# Editing a nanobody against an MBL fold metallo-hydrolase

The target was an MBL fold metallo-hydrolase from Gammaproteobacteria, possibly a single domain of it: MRLVLCLMTVFMSASTFSQTSIPKMSAENGYIEPFKMFDNVYYIGDKWVSSYAIDTSSGLVIIDTLDFPYSKWIPKNLQKLGLGDKAVSYIIVTHGHSDHVGGVEFLQSIYNSKVIMTEKGLELTKKQSEKSKGENTFMPPKVFKFAEDESEVLLGDT

The starting binder was a 120-residue nanobody: QVQLQESGGGLVQPGGSLRLSCTASESSDSILAMGWYRQISGKERELVARIISHDGSTDYSDSVKGRFTITRDNTKNTVYLQMNSLKRGDTAVYYCNAITSDYGIRYKIWGQGTQVTVSS

Here is the predicted structure of the unmutated complex.
């Protein structure tokens, strides 16, 4: 009797990593160098789609995540701002359309952040995720808290 | 995919005014920006004016600053280009343009074009 070690290896054809590569950081693609807006608030979005970082004593808070794969610019932008070593504690998603939420699972996989969104935002995210296809497929967040409607202060309500 | 419907072109004398409009069809795509490019005969298309959806900011080419104004009616998915103090050099085909995102794929979408002729 021979022991067949079915090591599943792996197959690294994952080499196809048909994972989307980082989009070229060029003005034609809408890239904007990140900058400090004021105080502890930084712009980390692009020309077409906004995203912000807030530097708090409890770590960074990211507001909206760009569409995937443009979300891959966000870690680079944080590094350029000197914020690359800080924890990202929260990701706040203001809208469930793919241009706001599309990077949420990607960023959560990197930073292990807690995601805050409304119930309506999550419902729309799930619809958008189900329609996403191919290399640009994105998933809803794995860990999240619901914010109440506009009557709540999101950061103070953790 | 978003479709664009333009209107408002025509013939006008130098110094006159025209207003272009462009309406985007309803679509699952996100509209990131809308505006106009123009193609002067024998040249490549060039940006004229653009409004960004997320903050309402505007871009204008230097040749039209102070004369053209882009505005948006969010309730109708419509943008307007008010063109004042028109010059013969403004004669071109004006194309409505949108930047859209369909699940991470960004497209430039174009209208059919409308002729603006500035002639005495």

The site on the target consisted mainly of loops and helices. It offered aromatic surfaces (Trp48, Phe68, Tyr70), acids (Asp46, Asp67, Asp99), lysines (Lys47, Lys131) and neutral polar groups (Ser98, Gln128, Asn136). Numbering runs sequentially along each chain and follows no antibody scheme.

Every structure and binding outcome here came from computation, not experiment. Each candidate was made from the best design so far, called the parent, and compared with it.

## 1. D59S/Y103L

The predicted effect of D59S/Y103L was reduced target engagement. The edits removed a CDR2 charge and a CDR3 aromatic ring. Neither the starting design nor this candidate could be placed reliably on the target, so contacts offered no explanation.

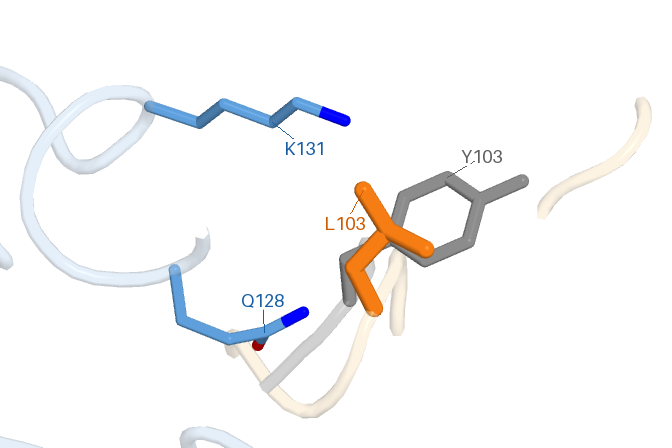
Y103L near target Gln128 and Lys131, with the parent overlaid on the candidate's pose, the old side chain gray, the new one orange and target residues blue. Only one of the repeated predictions is pictured each time, with dashes for its possible hydrogen bonds; some don't hold up in repeat predictions, and the text doesn't count them.

## 2. S101G

The S101G mutant looked like a step backward in predicted binding. Glycine removed a hydroxyl from CDR3 and allowed more backbone freedom. Either might have mattered, but the binding mode remained uncertain.

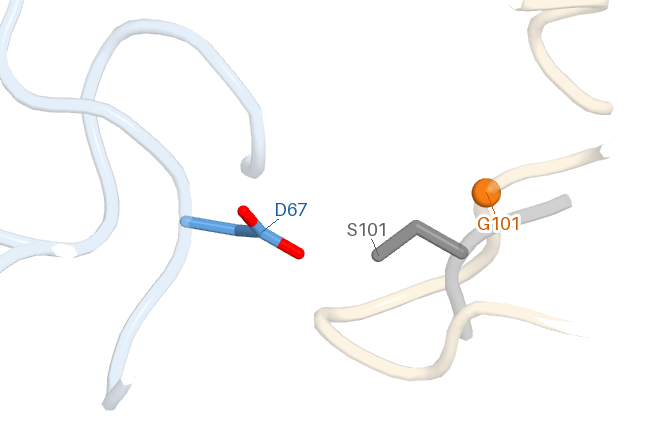
S101G beside target Asp67.

## 3. G104A

With G104A, the binder ranked below the parent in predicted binding. Alanine adds a methyl group and disfavors some turns open to glycine. CDR3 may have needed that space or freedom, though no dependable pose showed it.

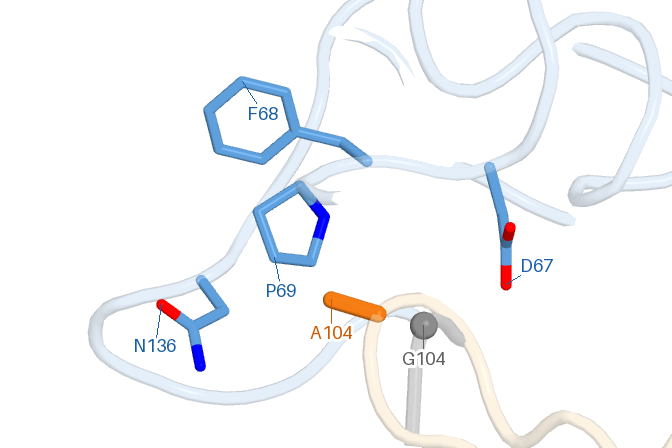
G104A among target Asp67, Phe68, Pro69 and Asn136.

## 4. H54R/S101R

There was reason to expect weaker binding from H54R/S101R. Long, positive side chains entered CDR2 and CDR3 together, and without a trustworthy complex, neither could be singled out.

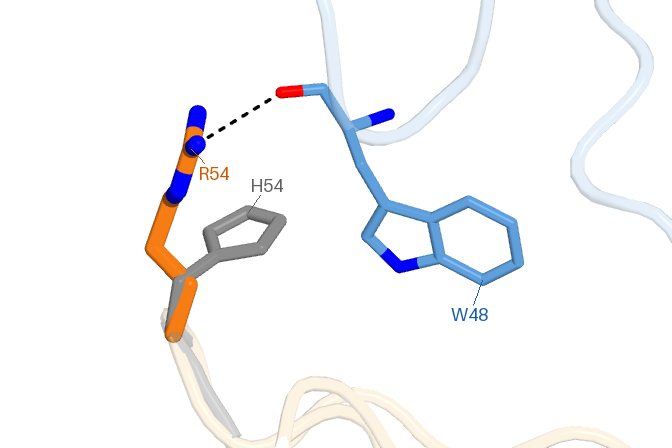
H54R near target Trp48, with the parent overlaid on the candidate's pose.

## 5. Y103V/R106G

Were the binder to take on Y103V/R106G, the predicted result would be a loss of binding. CDR3 gave up a ring and a positive charge, again with no reliable contacts to interpret. The starting design remained the parent.

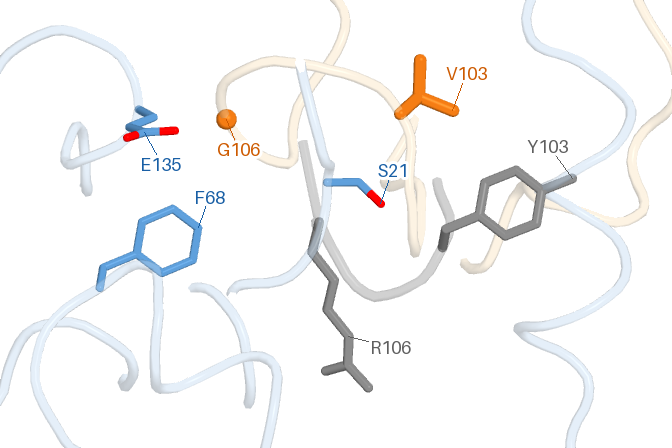
Y103V/R106G with target Ser21, Phe68 and Glu135, the parent overlaid on the candidate's pose.

## 6. I105G

For I105G, the computed change in binding was an increase, and this candidate became the parent. The nanobody now had a credible pose, in which Gly105 in CDR3 only grazed target Asn136. With so little direct contact, the benefit probably came from removing an obstructing side chain or letting the loop bend differently.

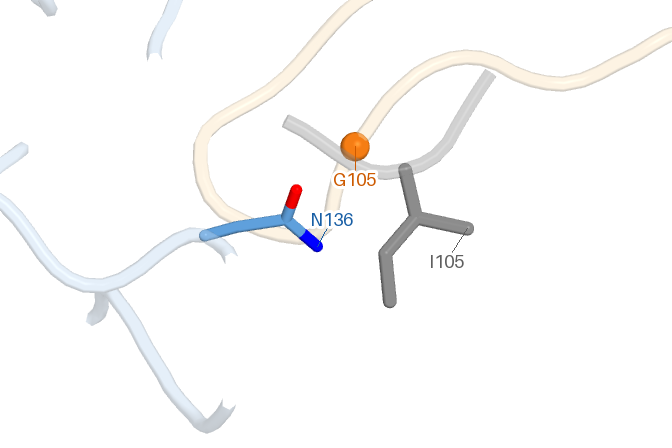
I105G beside target Asn136.

## 7. H54R/D102E

H54R/D102E improved modelled target engagement, and both edits were carried forward. In CDR2, His54 had hydrogen-bonded to the backbone of target Lys47 and rested against Trp48 and Ser50. The longer Arg54 kept these contacts, reached target Val49 and added a hydrogen bond to Tyr43.

In CDR3, Asp102 had made a backbone hydrogen bond to target Ser98, whereas Glu102 only brushed Ser98 and Gln128. Binder Ser101 gained a hydrogen bond to target Asp67, while binder Arg106 lost one to the backbone of target Asn29. Arginine's reach was a plausible source of the gain, but H54R was never tried alone, and it had also been part of the losing candidate 4.

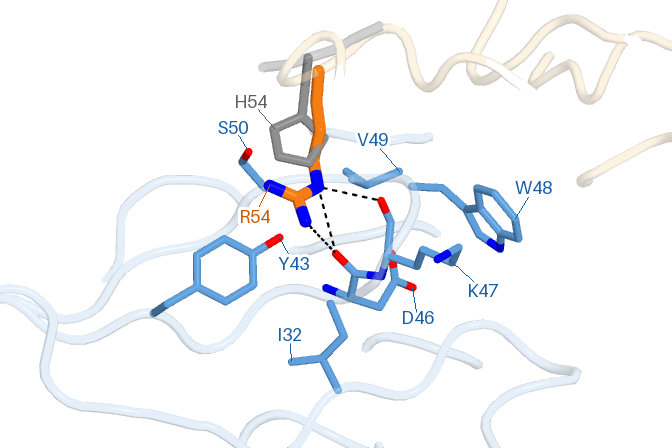
H54R among target Tyr43, Lys47, Trp48, Val49 and Ser50.

## 8. S30T/D59E/G105R

In the predictions, S30T/D59E/G105R looked like a setback. Thr30 in CDR1 leaned on target Asp99, which serine had hardly reached, and Glu59 preserved the salt bridge to target Lys47. Arg105, however, found no steady partner. The hydrogen bonds from binder Ser101 to target Ser98 and from the binder's Tyr103 backbone to target Gln128 disappeared, and binder Arg106 shifted its packing from target Asp67 to Trp48. Bulk at position 105 may have displaced CDR3.

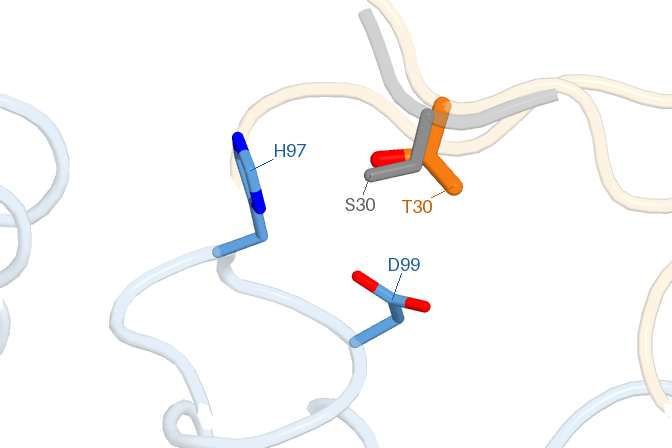
S30T beside target His97 and Asp99.

## 9. S30L/L32V/I52N

With S30L/L32V/I52N, the binder ranked far below the parent in predicted binding and could no longer be placed reliably. Binder Leu32 had lain against target Trp48 and Val49, and binder Ile52 against target Lys47 and Trp48. Shortening one and making the other polar probably weakened the hydrophobic cover around the tryptophan, although the larger Leu30 could also have contributed.

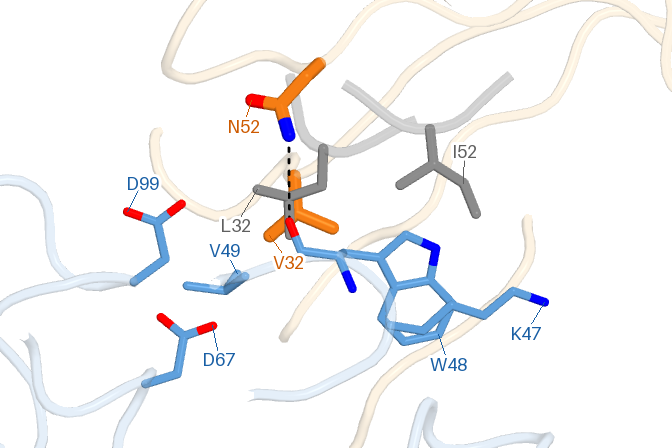
L32V and I52N with target Lys47, Trp48, Val49, Asp67 and Asp99.

## 10. Y103M/R106V

There was reason to expect much weaker binding from Y103M/R106V, which also left the pose uncertain. Binder Tyr103 had rested on target Gln128 and Lys131. Binder Arg106 had formed salt bridges with target Asp46 and Asp67 and packed against Asp67 and Tyr70. Short, neutral valine cannot pair with those acids, which suggested a cause without isolating it.

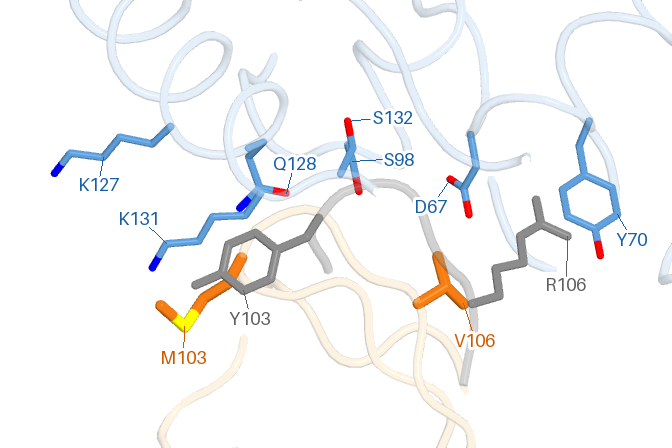
Y103M/R106V overlaid on the parent's pose, near target Asp67, Tyr70, Gln128 and Lys131.

## 11. L32I/S101V/G104D

Taking on L32I/S101V/G104D led to a large predicted loss of binding. Ile32 kept contact with target Trp48 but not Val49. Val101 sat against target Asp67 and Asp99, lacking the hydroxyl with which serine could bond to Asp67 and Ser98. Asp104 merely skimmed target Asn136, without glycine's backbone hydrogen bond to Ser98.

Binder Tyr103 also lost its bond to target Gln128. New contacts elsewhere, including a backbone bond from binder Glu102 to target Ser98, apparently could not make up for the disrupted polar network.

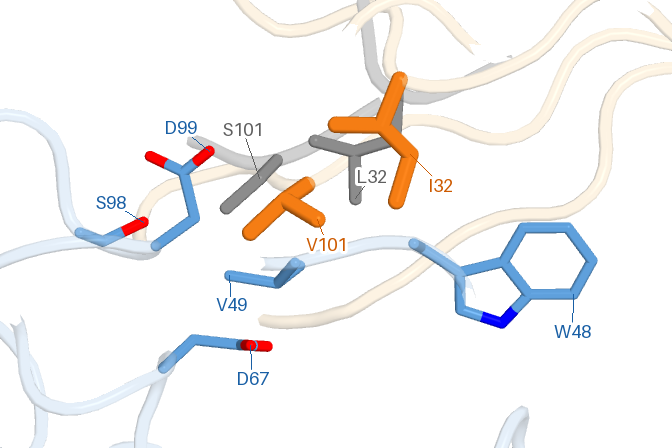
L32I and S101V with target Trp48, Val49, Asp67, Ser98 and Asp99.

## 12. I99L/K108D

Computed binding increased with I99L/K108D, making this the new parent. The contacts did not explain why: binder Leu99 lay against target Trp48 as isoleucine had, and position 108 had no steady target contact before or after. A subtler fit or the change in CDR3 charge might have helped.

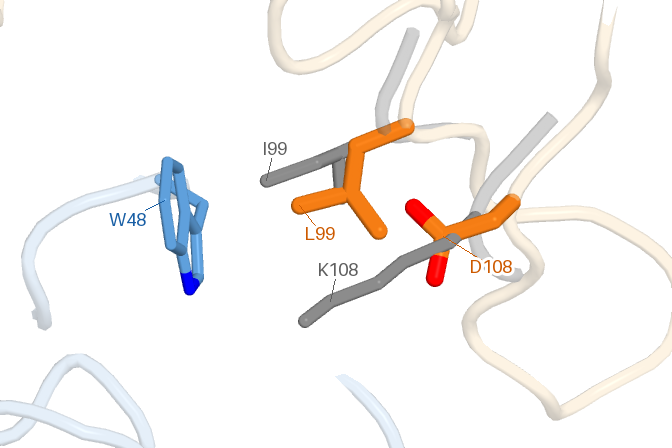
I99L/K108D with target Trp48.

## 13. R54Y/G105L

R54Y/G105L sharply reduced predicted target engagement. Tyr54 retained the hydrogen bond to target Tyr43 and the packing against Trp48 and Ser50, but lost Val49 and the bonds to the Asp46 and Lys47 backbones. A single hydroxyl cannot match arginine's several donors. Leu105 pressed against target Asn136, which also gained a bond from the binder's Gly104 backbone. The lost CDR2 bonds, renewed bulk at position 105, or both may have outweighed these additions.

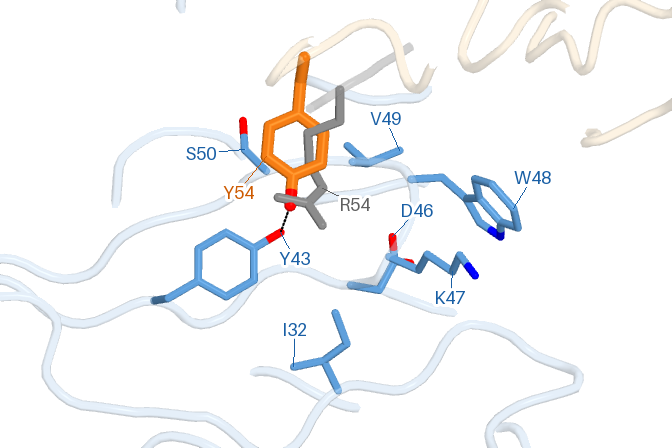
R54Y among target Tyr43, Asp46, Lys47, Trp48, Val49 and Ser50.

## 14. D29E/A33N/Y103G

The D29E/A33N/Y103G mutant looked like an improvement in modelled binding, and all three edits were kept. In CDR1, position 29 still had no steady partner, and Asn33 met target Trp48 as alanine had. Gly103 gave up tyrosine's packing but retained the backbone hydrogen bond to target Gln128.

Binder Glu102 now formed a salt bridge with target Lys131, and binder Gly105 made a backbone-to-backbone hydrogen bond with target Phe68, although binder Arg54 lost its bond to target Asp46. Removing the ring may have freed the lysine and let CDR3 settle, but the edits were not tested separately.

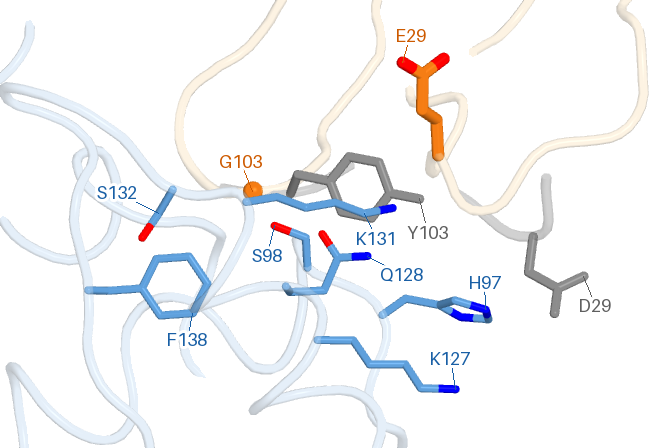
Y103G and D29E with target His97, Ser98, Gln128 and Lys131.

## 15. L32I/G103P

With L32I/G103P, predicted binding fell far below that of the parent, and no reliable pose remained. Binder Leu32 had touched target Trp48, Val49 and Asp99, and isoleucine branches differently. Proline restricts the backbone and lacks an amide hydrogen, so it may have prevented the turn that brought binder position 103 to target Gln128.

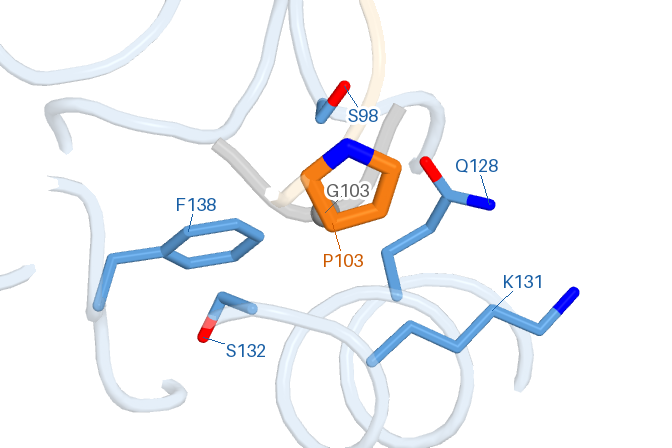
G103P near target Ser98, Gln128, Lys131, Ser132 and Phe138.

## 16. N33D/G104T/G105I

There was reason to expect far weaker binding from N33D/G104T/G105I, so the parent stood. Asp33 added a hydrogen bond to target Trp48. Where glycine had made only light contact, Thr104 packed against target Asp67, Phe68 and Phe138 and bonded to Ser98 and Asn136.

However, Ile105 traded the backbone bond with target Phe68 for contact with Lys133. Binder Leu32 lost target Val49 and Asp99, and binder Arg50 lost target Trp48. The bulkier CDR3 may have gained local contacts at the expense of the overall fit.

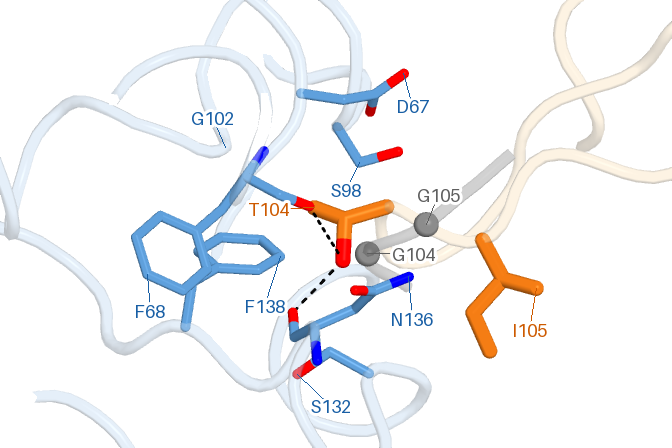
G104T and G105I with target Asp67, Phe68, Ser98, Asn136 and Phe138.

## The final design and what the target wants

Candidate 14 was the best overall, with a confidently modelled interface and far better predicted binding than the start. It carried D29E/A33N/H54R/I99L/D102E/Y103G/I105G/K108D.

Its sequence was: QVQLQESGGGLVQPGGSLRLSCTASESSESILNMGWYRQISGKERELVARIISRDGSTDYSDSVKGRFTITRDNTKNTVYLQMNSLKRGDTAVYYCNALTSEGGGRYDIWGQGTQVTVSS

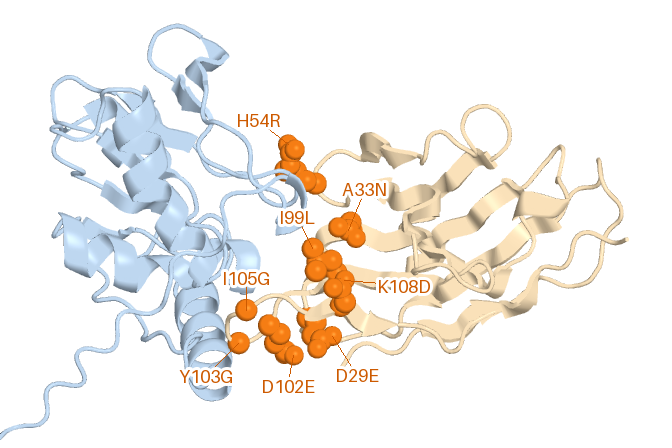
The final complex, with the target pale blue, the binder pale orange and side chains that differ from the start as orange spheres.

The predictions favored a binder that surrounded target Trp48, using Leu32, Asn33, Arg50, Ile52, Arg54 and Leu99. Polar contacts bordered this patch: binder Arg54 bonded to the backbone of target Lys47, and binder Asp59 paired with that lysine's charge. In CDR1, Ser28 and Ser30 hydrogen-bonded to target Lys131 and Asp99, respectively.

In CDR3, the favored pattern was a small hydroxyl at 101 for target Asp67 and Ser98, an acid at 102 for target Lys131, and arginine at 106 for target Asp46 and Asp67. Between them, glycines at 103 to 105 appeared to let the backbone itself reach target Gln128 and Phe68.

The predictions argued against replacing Ser101 or adding side chains at 104 and 105, where single edits supported the conclusion. Combined edits also cautioned, less firmly, against β-branching at 32, a polar residue at 52, tyrosine at 54, proline at 103 and removal of Arg106.